# Designing a minibinder against Death on curing protein

The target is the bacterial Death on curing protein.

Target sequence: MTPDFLSLAEVLEIHRDQIERYGGRPGIRDLGLVQSALAMPAAGFGGRYLHGDLFEMAAAYLFHIVRNHPFVDGNKRTGAVAALVFLSLNGMEIEAGEDMFEQTVRAVSEGKMDNSSIAEFFREHFAG

Starting binder sequence: MELTLEEQMEIILENGGFSLYNKLKKKFAARGIDVDDENDSPKEAFRKLLDEVMKGYRNFLAR

In silico complex, binder last:
């Protein structure tokens, strides 16, 4: 099954919505860094994805958007929501406490969590 | 390359605008969640669909 990946325009829709709703300065600091982050979830070689399941792919959205810091503001929000939207579009729901998810996103931004650790967090809180 | 809000919106519109709205609408309609309220603007409808994904996390996201 081919996962339903988010396009550049779709992630930009998320970012614009998050800024409009919750504030922050609008704008994209570096479009190339957005594009680089969004290439990672579907990355692969030899007809095989780099990321072995949907949770790893979702983690790649969160990790690379937050770590690449491509927007002026709203990078943590956009990364978090992109991961949640990706999971939802692909039939996965997570049930993590708000504080735990916030702590995870902060740990990613602080360089304390890698893609695999984020994926395990999503997997541990999968509501299925 | 830095982009303004206007340039960001231009990219969204040139690439099929509302693409994510359409995906979410289709997904939630298949689960019996109807977000078609004739009083909603397209923007309000999109926000309701995105809220279904983000519920439980809105306080964190608002910070």
């Amino acid at each position: 099954m081919t996962p339903d990946f988010l396009s550049l325009a779709e992630v930009l829709e998320i970012h614009r919505d998050q800024i409009e709703r919750y504030g922050g300065r609008p704008g994209i600091r570096d479009l190339g860094l957005v594009q680089s982050a969004l290439a990672m979830p579907a990355a692969g070689f030899g007809g095989r994805y780099l990321h072995g399941d949907l949770f790893e792919m979702a983690a790649a959205y969160l990790f690379h958007i937050v770590r690449n810091h491509p927007f002026v503001d709203g990078n943590k929000r956009t990364g978090a929501v992109a991961a949640l939207v990706f999971l939802s579009l692909n039939g996965m729901e997570i049930e993590a406490g708000e504080d735990m998810f916030e702590q995870t996103v902060r740990a990613v931004s602080e360089g304390k969590m890698d893609n695999s650790s984020i994926a395990e967090f999503f997997r541990e809180h999968f509501a299925g | 390359m830095e982009l303004t809000l206007e340039e960001q919106m231009e990219i969204i519109l040139e690439n099929g605008g509302f693409s994510l709205y359409n995906k979410l609408k289709k997904k939630f309609a298949a689960r019996g969640i109807d977000v078609d309220d004739e009083n909603d603007s397209p923007k309000e409808a999109f926000r309701k669909l995105l809220d279904e994904v983000m519920k439980g996390y809105r306080n964190f996201l608002a910070r």

All structures and outcomes described here are predicted by a model, and none has been measured.

## Helix 2 and the binder's C-terminal end

Mutant 1 changes leucine 50 to isoleucine in binder helix 2, where the leucine rests against target Asp17. Predicted affinity increases, and this mutant becomes the template. Ile50 meets target Val81 instead, probably a better partner for a hydrocarbon side chain than a charged aspartate.

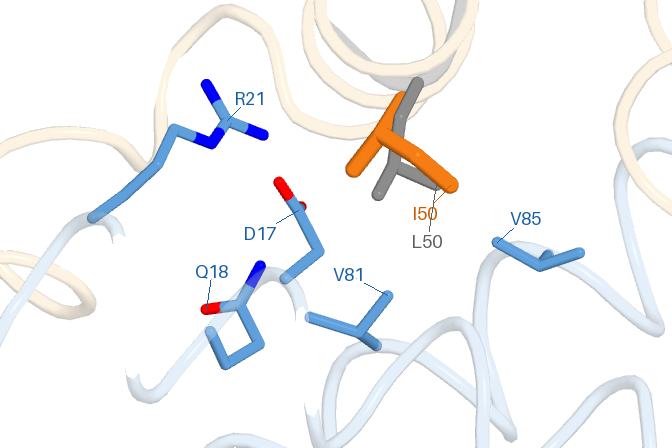
Leucine 50 to isoleucine near target Asp17 and Val81, with the old side chain gray, the new one orange and target residues blue. Dashes in these pictures mark polar contacts in a single prediction; some don't hold up in repeat predictions, and the text doesn't count them.

Mutant 2 combines phenylalanine 46 to lysine, leucine 61 to isoleucine and arginine 63 to lysine. On the target, Phe46 covers Glu13 and Asp17, Leu61 touches Tyr22, Arg77 and Val81, and Arg63 forms a salt bridge with Glu102. Predicted binding is much weaker, so the template stays. Lys46 pairs with Glu13, but Ile61 keeps only Tyr22 and Lys63 hardly reaches Glu102. Even conservative edits can shed contacts.

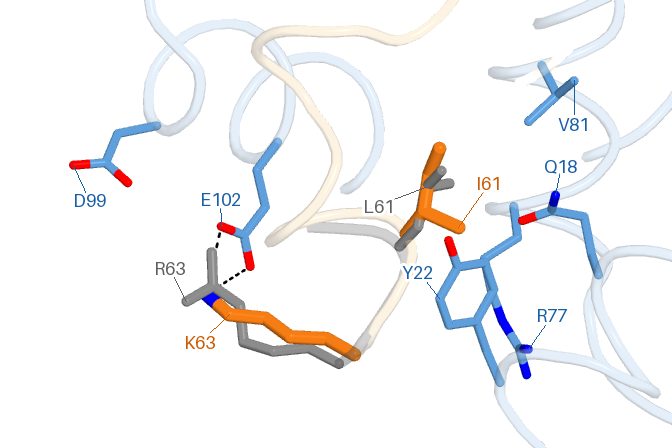
Leucine 61 to isoleucine and arginine 63 to lysine, with target Tyr22, Arg77, Val81 and Glu102.

Mutant 3 changes phenylalanine 46 to tryptophan, arginine 47 to threonine and tyrosine 57 to glutamate. Beside Phe46, Arg47 makes salt bridges to target Asp17 and Glu20, while the loop residue Tyr57 lies against target Leu84, Glu98 and Phe101. The predicted effect is strongly negative. Trp46 adds target Ile14, but Thr47 loses the bridges and Glu57 puts a charge beside nonpolar residues; either could outweigh that gain.

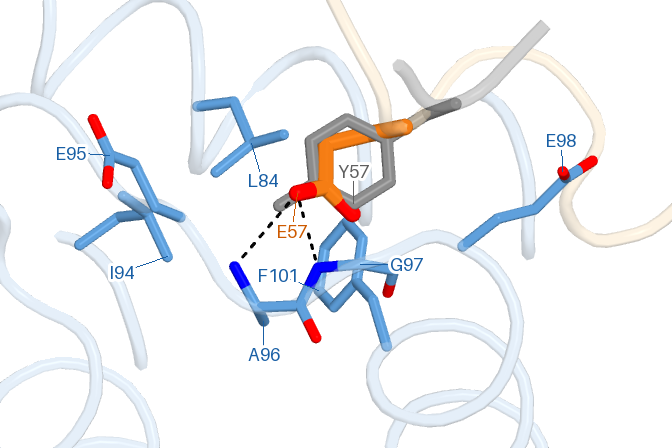
Tyrosine 57 to glutamate, with target Leu84, Gly97, Glu98 and Phe101.

In mutant 4, phenylalanine 46 to arginine and arginine 63 to histidine replace the ring over target Glu13 and Asp17 and the partner of target Glu102. Predicted affinity decreases. Arg46 only grazes Glu13, and His63 makes no salt bridge. Placing a positive charge near acids evidently does not ensure pairing.

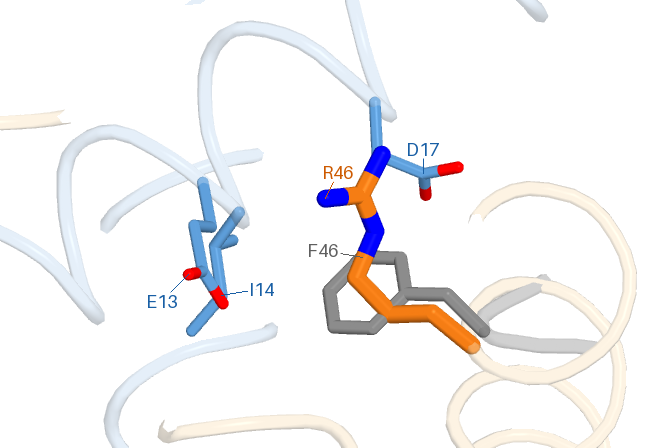
Phenylalanine 46 to arginine, with target Glu13, Ile14 and Asp17.

Mutant 5 carries valine 53 to proline and alanine 62 to valine. Val53 sits against target Leu84, Val85 and Ser88, and Ala62 against target Tyr22. Predicted binding weakens sharply. Both new residues keep the same partners, so these contacts do not explain it. Proline lacks a backbone NH and may destabilize helix 2.

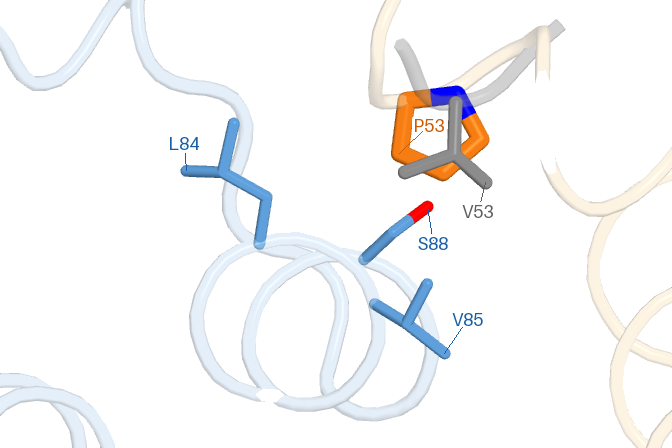
Valine 53 to proline, with target Leu84, Val85 and Ser88.

## Helix 1 and the loop after helix 2

Mutant 6 edits helix 1: glutamate 10 to aspartate, isoleucine 12 to glutamate and leucine 24 to isoleucine. On the target, Glu10 brushes Arg16, Ile12 contacts Leu8, Ala9, Leu12 and Leu31, and Leu24 touches Leu89. Predicted affinity is essentially unchanged, and the template is kept. Asp10 bridges to Arg16, though close to target Glu13, while the other edited positions lose most of their contact. These effects may cancel, or each may be small.

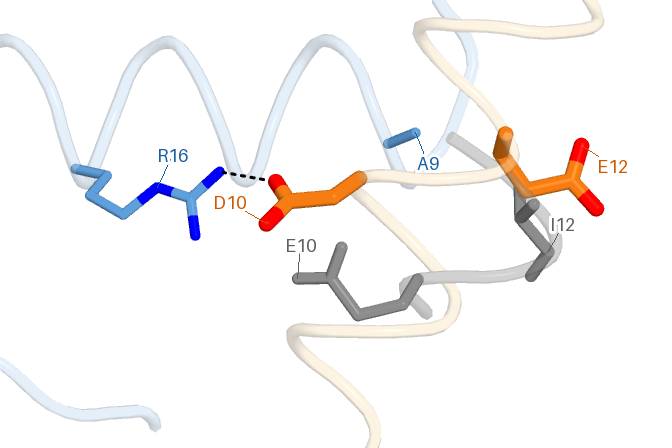
Isoleucine 12 to glutamate and glutamate 10 to aspartate near target Ala9 and Arg16, with the old binder overlaid on the new pose.

Mutant 7 brings together leucine 5 to arginine, glycine 56 to lysine and tyrosine 57 to glutamate. Leu5 touches target Ile28 and Leu31, Gly56 skims target Glu98, and Tyr57 leans on target Leu84 and Phe101. The predicted effect is negative. Arg5 moves to target Pro26 and Lys56 forms a backbone hydrogen bond with Glu98, while Glu57 gives up Leu84. Lost hydrophobic contact is a plausible cause.

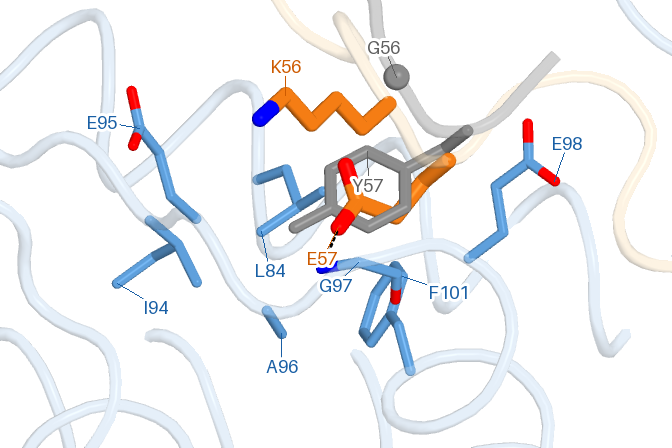
Tyrosine 57 to glutamate and glycine 56 to lysine, with target Leu84, Glu98 and Phe101.

Mutant 8 pairs lysine 23 to asparagine with isoleucine 50 to aspartate. Lys23 bridges target Asp4 and Glu10 and hydrogen-bonds to the backbone of target Phe5; Ile50 touches target Val81. Predicted affinity decreases steeply, and the binder cannot be placed reliably. Without trustworthy contacts, we can only suspect the loss of the lysine's charge, an acid introduced near Val81 and target Asp17, or both.

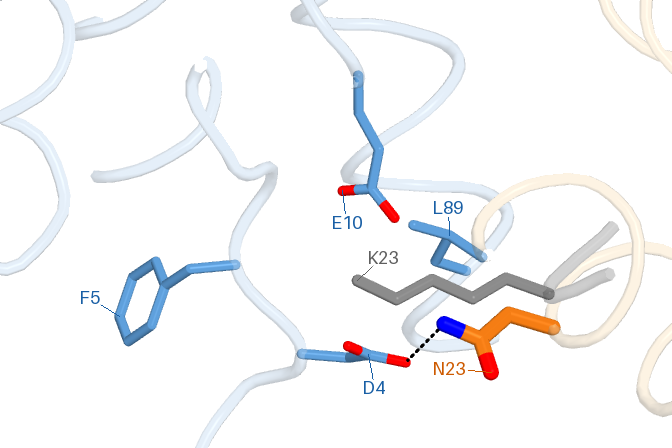
Lysine 23 to asparagine, with target Asp4, Phe5, Glu10 and Leu89.

Mutant 9 changes leucine 20 to phenylalanine, lysine 27 to leucine and tyrosine 57 to arginine. On the target, Leu20 meets Glu10, Ile14 and Val85, Lys27 hydrogen-bonds to the Ser88 backbone, and Tyr57 covers Leu84 and Phe101. Predicted binding is far weaker. The binder shifts, with Phe20 moving toward target Asp4 and Phe5, Leu27 touching target Leu89, and Arg57 making only glancing contacts. The ring may be too bulky for the leucine's place, although the loss of Tyr57 could matter as much.

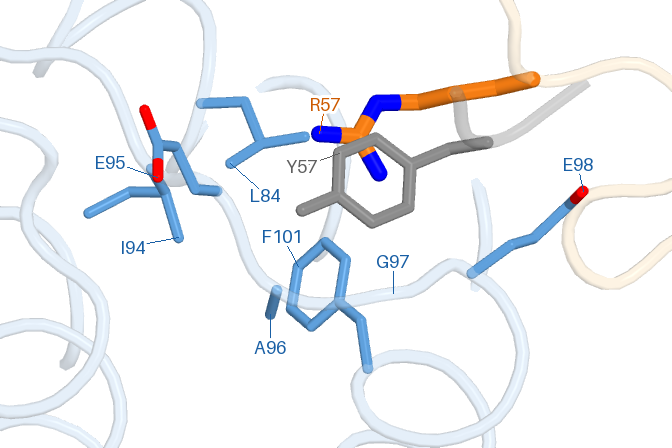
Tyrosine 57 to arginine, with target Leu84, Ile94, Glu98 and Phe101.

## Helix 3 and the rest of the binding face

Mutant 10 carries leucine 13 to tyrosine and phenylalanine 60 to tryptophan. Leu13 touches target Leu12, Glu13 and Arg16; Phe60, in helix 3, nestles among target Ala80, Glu98, Phe101, Glu102 and Val105. Predicted binding is stronger, and both edits enter the template. Tyr13 has no stable partner, while Trp60 keeps all of the phenylalanine's. Its larger ring may fill the site better, but neither edit is tested alone.

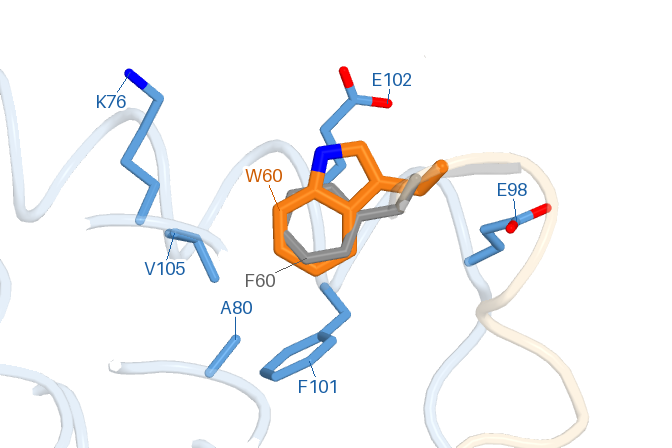
Phenylalanine 60 to tryptophan, with target Ala80, Phe101, Glu102 and Val105.

Mutant 11 changes phenylalanine 46 to threonine, methionine 54 to asparagine and leucine 61 to tyrosine. Their target partners are Glu13 and Asp17 for Phe46, Val81 and Leu84 for Met54, and Tyr22, Arg77 and Val81 for Leu61. There is a large decrease in predicted affinity. Tyr61 adds target Ala80, but Thr46 scarcely reaches Glu13 and Asn54 loses Leu84. The smaller, polar side chains probably leave helix 2 fitting loosely.

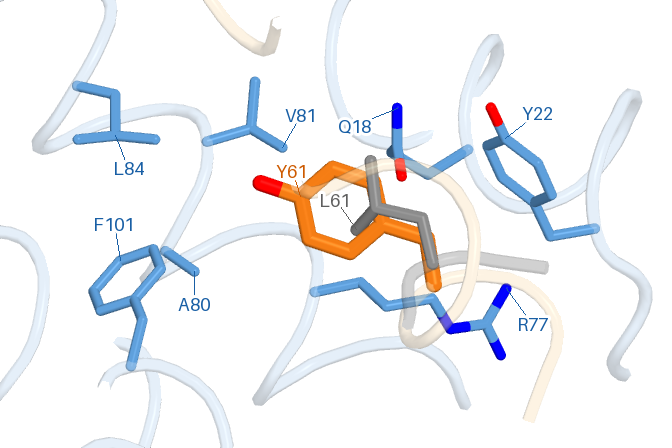
Leucine 61 to tyrosine, with target Tyr22, Arg77, Ala80 and Val81.

Mutant 12 combines glutamine 8 to tyrosine, methionine 9 to glutamate and isoleucine 50 to methionine. Gln8 hydrogen-bonds to target His15 and the backbone of target Leu12, Met9 lies along target Arg16, and Ile50 now only brushes its neighbours, including target Val81 and Val85. The predicted effect is markedly negative. Yet Tyr8 keeps the His15 bond, Glu9 bridges to Arg16 and Met50 meets Val85. The Leu12 bond and some N-terminal contacts disappear, but the contacts give no clear explanation.

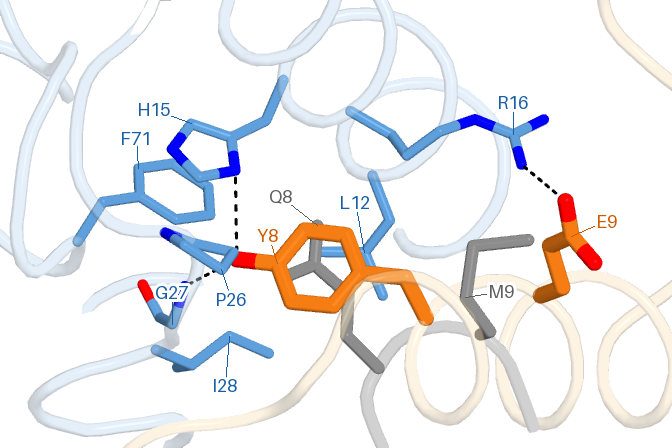
Glutamine 8 to tyrosine and methionine 9 to glutamate, with target Leu12, His15, Arg16 and Ile28.

Mutant 13 changes threonine 4 to leucine, tryptophan 60 to histidine and leucine 61 to tryptophan. Thr4 grazes target Gly27, Trp60 occupies the site around target Phe101, and Leu61 touches target Tyr22, Arg77 and Val81. Predicted binding is weaker. The pose shifts, Leu4 and His60 find no lasting partners, and Trp61 takes over much of Trp60's site. That site seems to attract a large ring, but filling it from position 61 gives up the leucine's contacts.

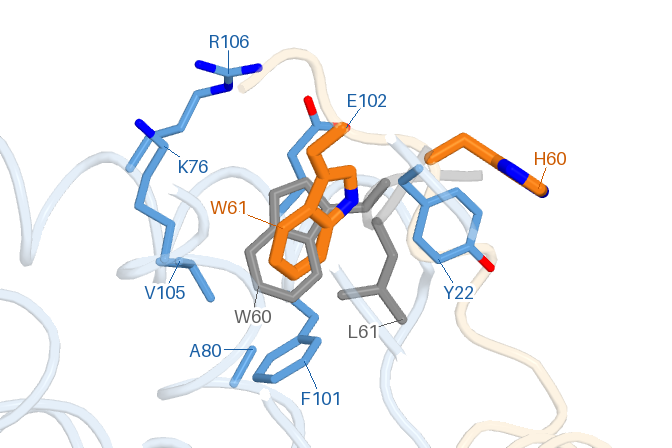
Leucine 61 to tryptophan and tryptophan 60 to histidine near target Ala80, Phe101 and Val105, with the old binder overlaid on the new pose.

Mutant 14 carries glycine 17 to glutamate, methionine 54 to tyrosine and glycine 56 to alanine. The glycines lightly touch target Glu13 and Glu98, respectively, and Met54 rests on target Val81 and Leu84. Predicted affinity decreases. Glu17 and Ala56 add no contacts, while Tyr54 hydrogen-bonds to target Gln18 and Arg21 but leaves Leu84. That loss, or repulsion between binder Glu17 and target Glu13, may be responsible.

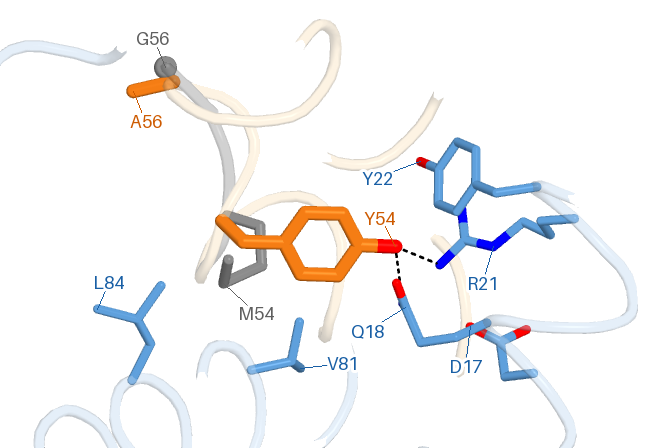
Methionine 54 to tyrosine and glycine 56 to alanine, with target Gln18, Arg21, Val81 and Leu84.

## Along helix 1

Mutant 15 changes isoleucine 12 to lysine, lysine 27 to phenylalanine and arginine 31 to methionine. On the target, Ile12 contacts Leu12 and Glu13, Lys27 now only skirts Ser88 and Leu89, and Arg31 bridges to Glu93. Predicted binding becomes much weaker. The binder moves, and none of the new residues holds a contact. Losing the Glu93 bridge may help unseat helix 1, though the edits cannot be separated.

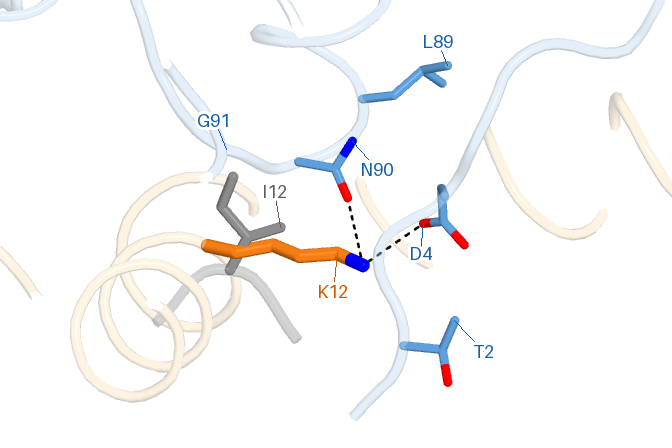
Isoleucine 12 to lysine, with target Asp4 and Leu89 and the old binder overlaid on the new pose.

Mutant 16 makes a single edit, serine 19 to arginine, where the serine hydrogen-bonds to target Glu10. The predicted effect is negative. Arg19 merely brushes target Glu10 and Glu13, apparently giving up a short hydrogen bond without gaining a salt bridge.

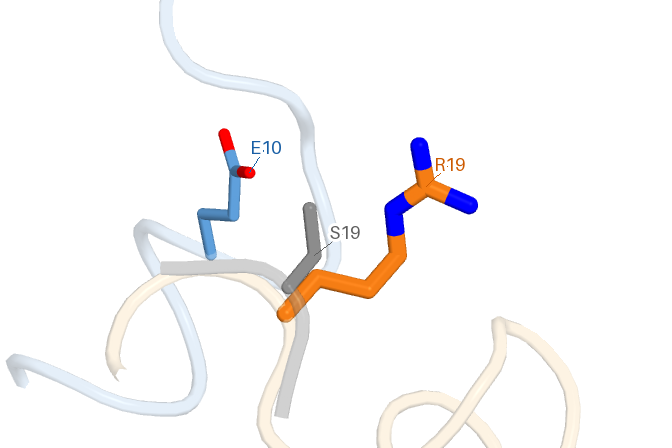
Serine 19 to arginine, with target Glu10.

Mutant 17 combines glycine 17 to arginine, lysine 27 to alanine and alanine 62 to lysine. Gly17 has faint contact with target Glu13, Lys27 with target Ser88 and Leu89, and Ala62 sits against target Tyr22. Predicted affinity increases greatly, and all three edits join the template. Arg17 bridges to Glu13 despite the nearby target Arg16, which itself pairs with binder Glu10. Ala27 settles against Leu89, and Lys62 keeps Tyr22. The new charge pairs may contribute, as may replacing a helical glycine, but no edit is isolated.

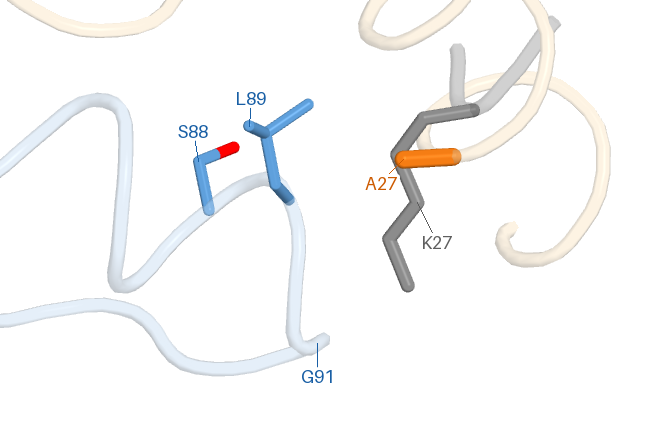
Lysine 27 to alanine, with target Ser88, Leu89 and Gly91.

In mutant 18, glutamate 10 to asparagine and arginine 17 to tyrosine replace the partners of target Arg16 and Glu13. Predicted binding is far weaker. Asn10 loses contact and Tyr17 hardly meets Glu13, suggesting that at least one of these salt bridges matters in this template.

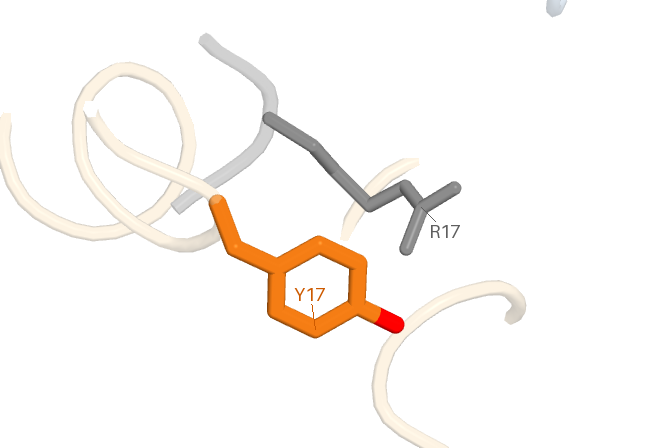
Arginine 17 to tyrosine, with the old binder overlaid on the new pose and no target residue close enough to draw.

Mutant 19 tries serine 19 to arginine on the current template, where Ser19 still hydrogen-bonds to target Glu10. Predicted affinity stays about the same, and the edit is not kept. Arg19 again only grazes Glu10. The contacts do not explain the difference from mutant 16, but an edit's cost can depend on the surrounding sequence.

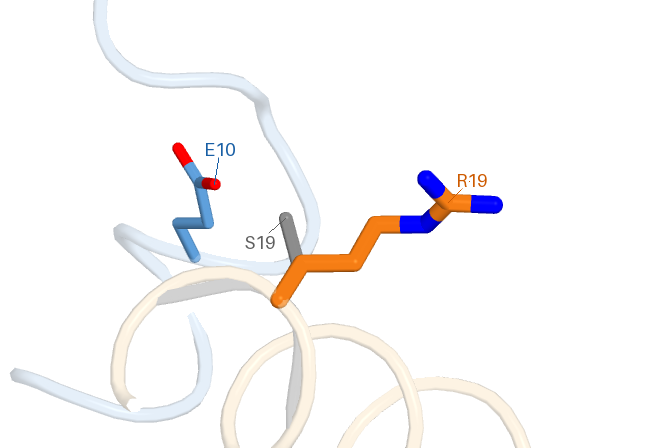
Serine 19 to arginine, beside target Glu10.

## What the target wants from a binder

The best design is mutant 17, with a confidently modelled interface and much stronger predicted binding than the start. It carries Tyr13, Arg17, Ala27, Ile50, Trp60 and Lys62.

Final binder sequence: MELTLEEQMEIIYENGRFSLYNKLKKAFAARGIDVDDENDSPKEAFRKLIDEVMKGYRNWLKR

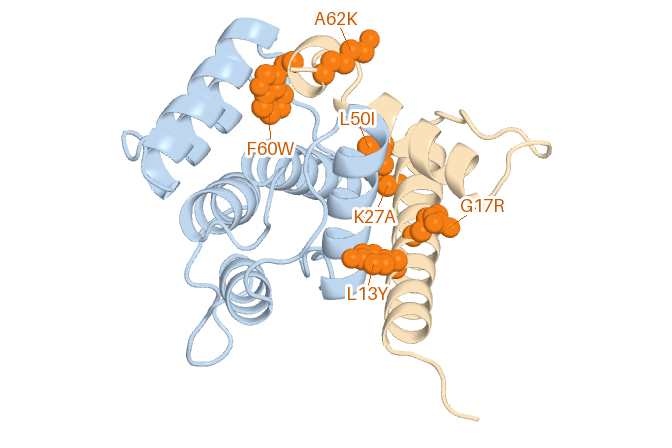
The final complex, with the target pale blue, the binder pale orange and the side chains that differ from the start as orange spheres.

The predictions favor a nonpolar centre, although most of the evidence comes from combined edits. Binder Leu20, Val53 and Met54 cover the patch formed by target Ile14, Val81, Leu84, Val85 and Leu89, and isoleucine is preferred to leucine at binder position 50. Binder Tyr57 and Trp60 supply aromatic rings beside target Phe101, Phe46 lies over target Glu13 and Asp17, and Leu61 reaches target Tyr22 and Arg77.

Around this centre, the predictions favor matched charges. Binder Arg17 pairs with target Glu13, Lys23 with target Asp4 and Glu10, Arg31 with target Glu93, Arg47 with target Asp17 and Glu20, and Arg63 with target Glu102. Binder Glu10 answers target Arg16. Small side chains suffice at binder positions 19 and 27.

The predictions argue against proline within helix 2, charged replacements for binder Phe46 or Tyr57, small polar residues at binder positions 46, 50 and 54, and edits that remove established salt bridges. Extra bulk at binder positions 20, 54 and 61 also appears only in mutants with weaker predicted binding, even where it creates new contacts.